The target is a polymerase beta nucleotidyltransferase domain-containing protein from an unclassified Bdellovibrionales bacterium.

Target sequence: MKTIYLNDAQKKIVLEILTRHFPNQKYFIFGSRATGKKLKPFSDLDIAIQSTTRLNDPSLAKASEDFSASDLPFKVDLVDLDSISPEFISNIKSDLILLTETTPTNPSR

Starting minibinder sequence: SVAEKRRQVFDILKKDLKKLAARKKAGLSDGEIAAALREMRRRVRGIFEEERDREWATRVLELWAAEALQ

A model of the two together, with the target as the first chain:
């Protein structure tokens, strides 16, 4: 049972934006908010999106703009899971946590 | 836009708090630290016209400073 390092209000904001821009897709958390390692209040939130169609730059940019206008106190980095290098995938694969409404949160930060 | 201005706050705070933390380790006084934080607060709030955004900028500064200056 893996948890993500967000509070419930932050998870709600994140899912609201993701489902608006990328409906019916899978979203994964990785990086420090998935592992808890070296986590700081200013740590970025890293999100990989697994889409049935290749995501384009305008759709990612529009979502990134909404994240930047949100009340989240940290940056959100979005990547298309199908467009990243095999080396990058191998480095994060074991850390990926599926983000859903029921994914447990750990609000320690 | 608000998005650009909020990203600007993150960039400013990341740079300035790293520098302030290093100066604290080098012996900067508590009074000098407080003065630097007051100036940082004025600067990030001044980016915005709306109080909601200014409050957001203040909250981010407070959260990030508490960690950076431990």
């Amino acid at each position: 049972m893996k948890t993500i390092y967000l509070n419930d209000a932050q998870k709600k904001i994140v899912l609201e934006i993701l489902t608006r821009h990328f409906p019916n897709q899978k979203y994964f958390i990785f990086g420090s908010r998935a592992t808890g390692k070296k986590l700081k209040p200013f740590s970025d939130l890293d999100i990989a999106i697994q889409s049935t169609t290749r995501l384009n730059d305008p759709s990612l940019a529009k979502a990134s703009e909404d994240f930047s206008a949100s009340d989240l106190p940290f940056k959100v980095d979005l990547v298309d899971l199908d467009s990243i290098s095999p080396e990058f995938i191998s480095n994060i694969k074991s850390d990926l946590i599926l983000l859903t409404e029921t994914t447990p949160t750990n609000p320690s930060r | 836009s608000v998005a650009e201005k909020r990203r600007q706050v993150f960039d400013i705070l990341k740079k300035d708090l790293k520098k302030l933390a290093a100066r604290k380790k080098a012996g900067l006084s508590d009074g000098e630290i407080a003065a630097a934080l007051r100036e940082m607060r004025r600067r990030v709030r001044g980016i915005f016209e709306e109080e909601r955004d200014r409050e957001w900028a203040t909250r981010v500064l407070e959260l990030w400073a508490a960690e950076a200056l431990q």

All structures and changes in binding described here come from computation, not experiment.

The first variant carries Phe10Met in the binder's first helix, and predicted binding is stronger. Phe10 rests against the target's loop residues Pro73, Phe74 and Lys75, and methionine keeps all three contacts. Elsewhere, binder Trp56 gains a hydrogen bond to the backbone of target Leu72, while binder Glu67 loses contact with target Phe42. A flexible hydrophobic chain may fit this loop more comfortably than a rigid ring. This variant becomes the working design.

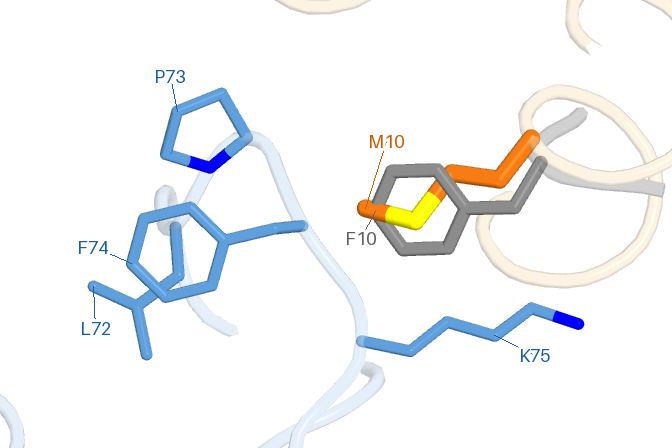
Phe10Met beside target Leu72, Pro73, Phe74 and Lys75, with the old side chain in gray, the new one in orange and the target's residues in blue. Here and below, any dashes link polar atoms that lie close in one sampled model; the discussion ignores those that don't recur across predictions.

Arg6Tyr, one turn earlier in the same helix, is a far poorer predicted binder. Arg6 lies against target Ala69, hydrogen-bonds to the backbone of Ser70 and forms a salt bridge with Asp71. With tyrosine, the complex cannot be modelled reliably, so the new contacts are unknown. Losing the positive charge beside Asp71 is a plausible cause, and the arginine stays.

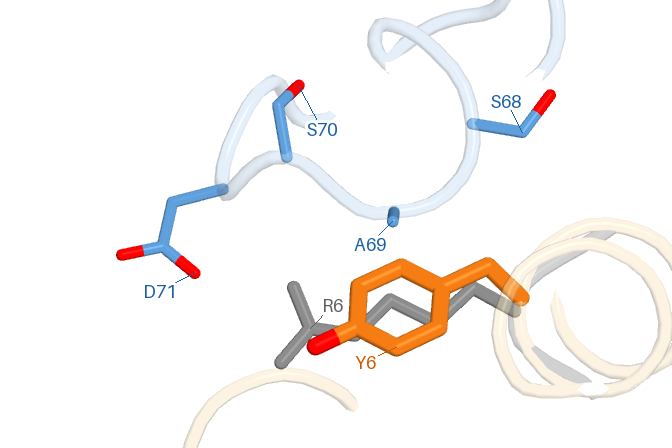
Arg6Tyr laid onto the working design's pose, near target Ala69, Ser70 and Asp71.

Ala3Asp underperforms badly in silico. Binder Ala3 sits against Glu65, Ser68 and Ala69 on a target helix, and the aspartate variant has no dependable bound arrangement. The space may be too tight for a larger side chain, and a negative charge near target Glu65 could add to the difficulty.

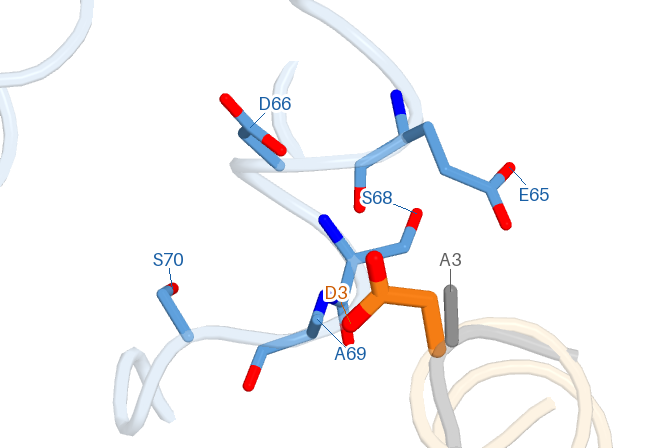
Ala3Asp superimposed on the working design's pose, near target Glu65, Asp66, Ser68 and Ala69.

With Asp16Ser, further along the first helix, predicted binding is weaker. Neither side chain makes lasting contact with the target. Binder Arg52 even picks up a salt bridge with target Asp71, so the contacts do not explain the loss. Asp16 is retained.

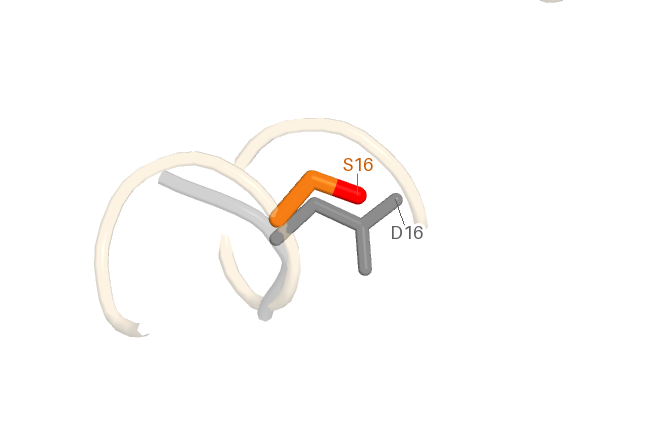
Asp16Ser, with no target residue near enough to be shown.

Lys14Arg is predicted to be strongly deleterious. Lys14, in the binder's first helix, only grazes target Phe42, yet with arginine the binder's placement becomes uncertain. The charge is the same, so the broader guanidinium group may be at fault, though so faint an original contact offers little explanation.

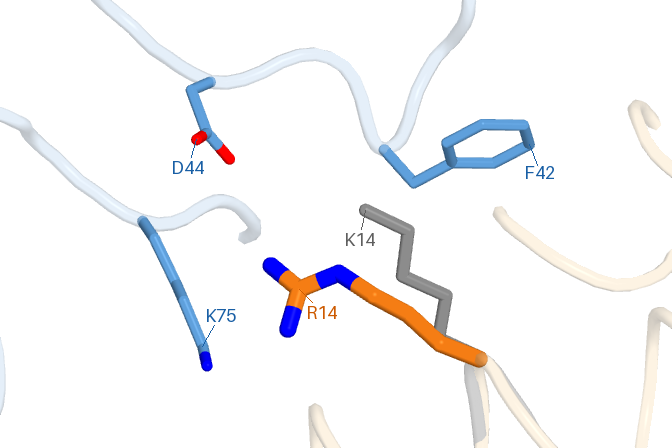
Lys14Arg laid onto the working design's pose, near target Phe42, Asp44 and Lys75.

Arg6Lys outperforms the working design in silico. Lysine preserves the arginine's contact with target Ala69, its hydrogen bond to the Ser70 backbone and its salt bridge with Asp71. It also adds a hydrogen bond to the backbone of Ala69. The compact ammonium group probably sits well among these oxygens while supplying the charge that tyrosine lacks. The working design now carries both Phe10Met and Arg6Lys.

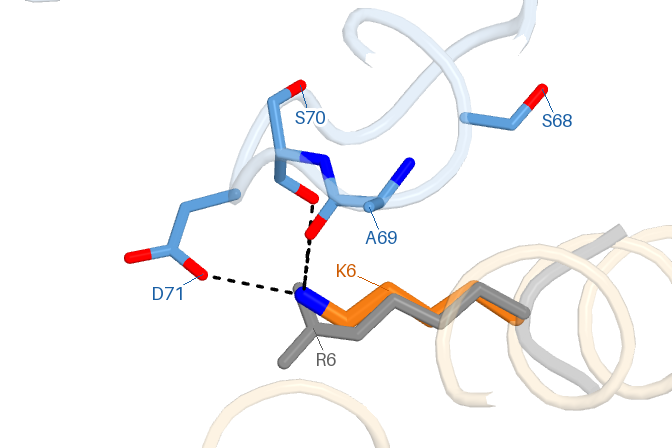
Arg6Lys beside target Ser68, Ala69, Ser70 and Asp71.

In the binder's third helix, Leu63Met gives a poorer predicted binder. Both leucine and methionine touch target Pro41 and Pro73, but the variant loses the hydrogen bond from binder Trp56 to the target's Leu72 backbone. Leucine's particular shape may seat the helix better against the two proline rings, and it remains in place.

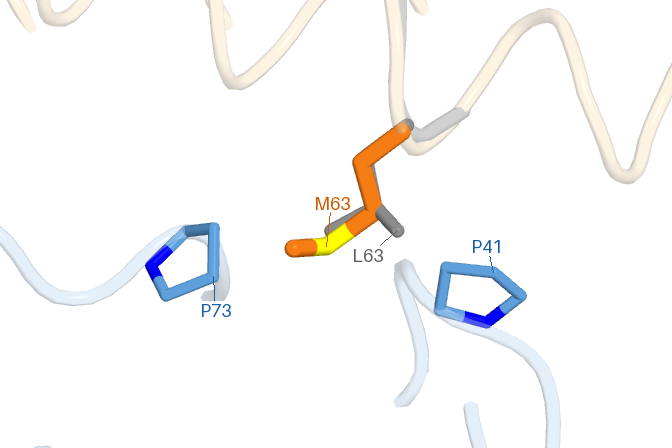
Leu63Met with target Pro41 and Pro73.

Predicted binding is much weaker with Arg7Ala. From the binder's first helix, Arg7 forms a salt bridge with target Glu65 and both touches and hydrogen-bonds to Ser68. Alanine is short and uncharged, and keeps no consistent contact with the target. The size of the drop suggests that this arginine is an important anchor on the target helix.

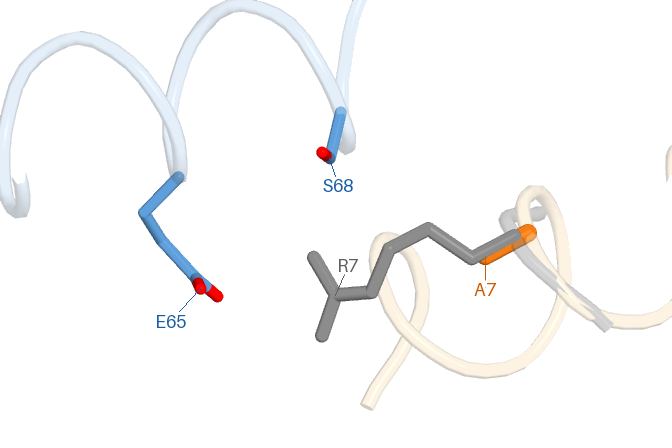
Arg7Ala near target Glu65 and Ser68.

Met10Asp falls far short of the working design in silico. Binder Met10 covers target Pro73, Phe74 and Lys75, whereas aspartate yields no trustworthy model of the complex. A short, charged side chain would cover less of this largely nonpolar surface and would be costly to shield from water. Since phenylalanine and methionine both fit, the site appears to need hydrophobic bulk, despite the nearby lysine.

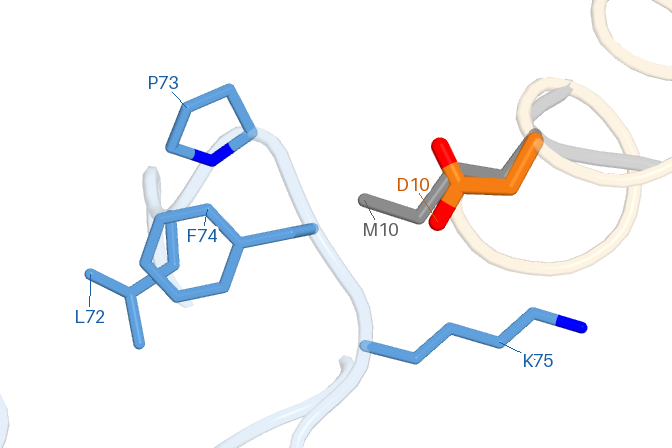
Met10Asp superimposed on the working design's pose, near target Pro73, Phe74 and Lys75.

Glu67Lys, near the end of the binder's third helix, is predicted to be highly deleterious. Glu67 lies against target Lys40 and Pro41 and forms a salt bridge with Lys40. Lysine keeps only the Pro41 contact and brings its positive charge close to target Arg109. Binder Trp56 also loses its hydrogen bond to target Leu72. Trading an attraction for a repulsion is the likely explanation.

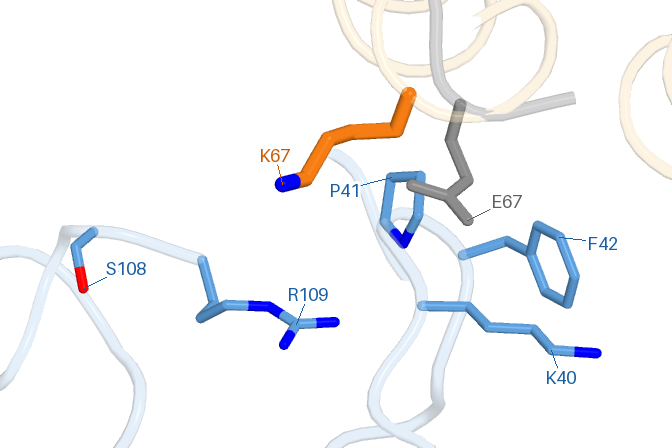
Glu67Lys among target Lys40, Pro41, Phe42 and Arg109.

Gly46Ser is predicted to be essentially neutral. This position is in the binder's second helix, and neither glycine nor serine engages the target in a sustained way. A small side chain seems to be tolerated here but offers no clear advantage, so the working design keeps its glycine.

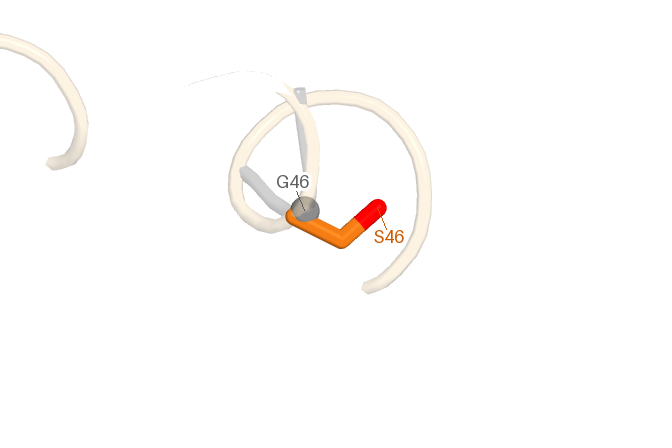
Gly46Ser, with no target residue close enough to appear.

Ala3Phe makes a much poorer predicted binder. In the working design, Ala3 nestles against target Ser68 and Ala69, and with phenylalanine no convincing binding position emerges. Because an uncharged ring fares badly here, as aspartate does, lack of room is a more economical explanation than charge alone.

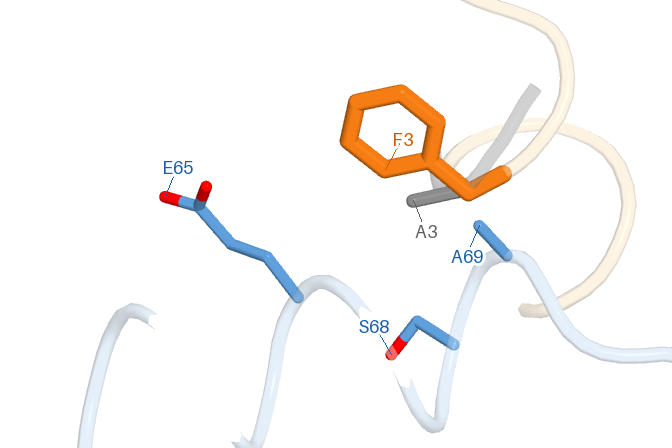
Ala3Phe near target Glu65, Ser68 and Ala69.

For Val60Met, in the binder's third helix, predicted binding is far weaker. Methionine still touches target Pro73, as valine does, but both neighbouring binder tryptophans suffer. Trp56 loses its hydrogen bond to the backbone of target Leu72, and Trp64 loses contact with target Pro41. The longer side chain may push the helix away from the loops, showing how a change can keep its own contact and still disturb others.

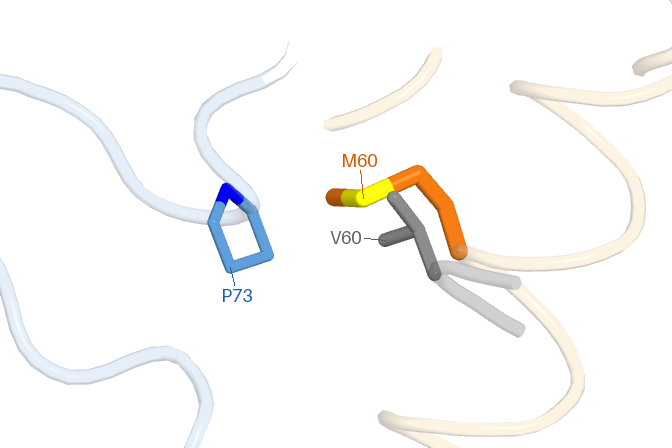
Val60Met against target Pro73.

Lys6Phe underperforms by a wide margin in silico. Binder Lys6 hydrogen-bonds to the backbone of target Ala69 and Ser70 and pairs with Asp71. A phenyl ring can do neither, and the variant cannot be placed on the target with any certainty. Together with the tyrosine result, this suggests that the site calls for a flexible, positively charged side chain.

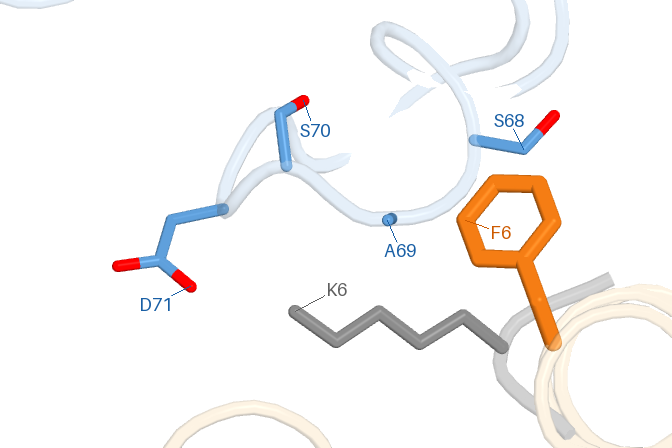
Lys6Phe laid onto the working design's pose, near target Ala69, Ser70 and Asp71.

Leu63Ile is predicted to be deleterious. Binder Leu63 spans target Pro41 and Pro73, but isoleucine reaches only Pro41. The two side chains are the same size, although isoleucine branches closer to the backbone. With methionine also falling short, the fit appears to depend on shape as well as hydrophobicity.

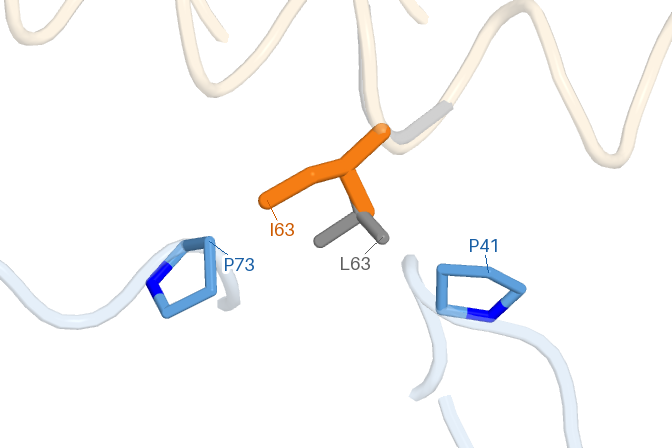
Leu63Ile with target Pro41 and Pro73.

Ala3Glu leaves predicted binding much weaker. Alanine's close fit against target Ser68 and Ala69 gives way to a complex too uncertain to interpret. Aspartate, phenylalanine and glutamate are all larger than alanine and all fare badly, which points to crowding. The target's nearby acidic residues may further penalize the two negative side chains.

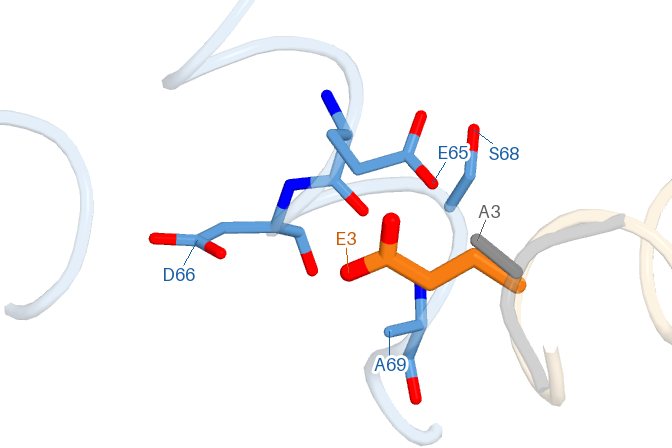
Ala3Glu superimposed on the working design's pose, near target Glu65, Asp66, Ser68 and Ala69.

The best design overall carries Phe10Met and Arg6Lys. It is a far better predicted binder than the starting design, and its interface is modelled with confidence.

Final minibinder sequence: SVAEKKRQVMDILKKDLKKLAARKKAGLSDGEIAAALREMRRRVRGIFEEERDREWATRVLELWAAEALQ

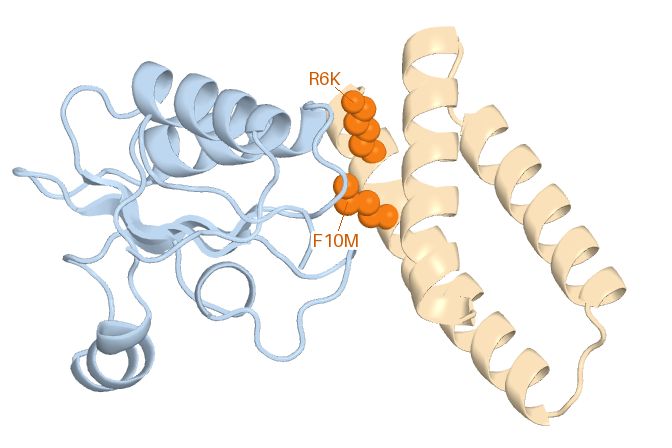
The final complex, with the target in pale blue, the binder in pale orange and the side chains that differ from the start as orange spheres.

Against this target, the predictions favor a hydrophobic centre flanked by complementary charges. In the binder's first helix, they favor a small alanine at position 3, against target Ser68 and Ala69. Position 6 does best with a positive side chain for target Asp71 and the adjacent backbone, lysine ahead of arginine, while Arg7 supplies the partner for target Glu65 and Ser68. Position 10 needs a hydrophobic side chain on target Pro73, Phe74 and Lys75, with methionine ahead of phenylalanine. In the final model, binder Asp11 and Lys14 also pair with target Lys75 and Asp44, respectively.

In the third helix, the predictions favor compact Val60 on target Pro73, Leu63 across Pro41 and Pro73, and acidic Glu67 beside Lys40. Binder Trp56 and Trp64 add packing and hydrogen bonds to the backbone of the target's Asp71 to Pro73 stretch, although neither was changed to test its contribution.

The changes to avoid, according to these predictions, are larger side chains at positions 3 and 60, aromatic rings at 6, shortening Arg7 to alanine, aspartate at 10 and a positive charge at 67. Even mild-looking replacements at Lys14 and Leu63, or at Asp16 away from the interface, can cost predicted affinity.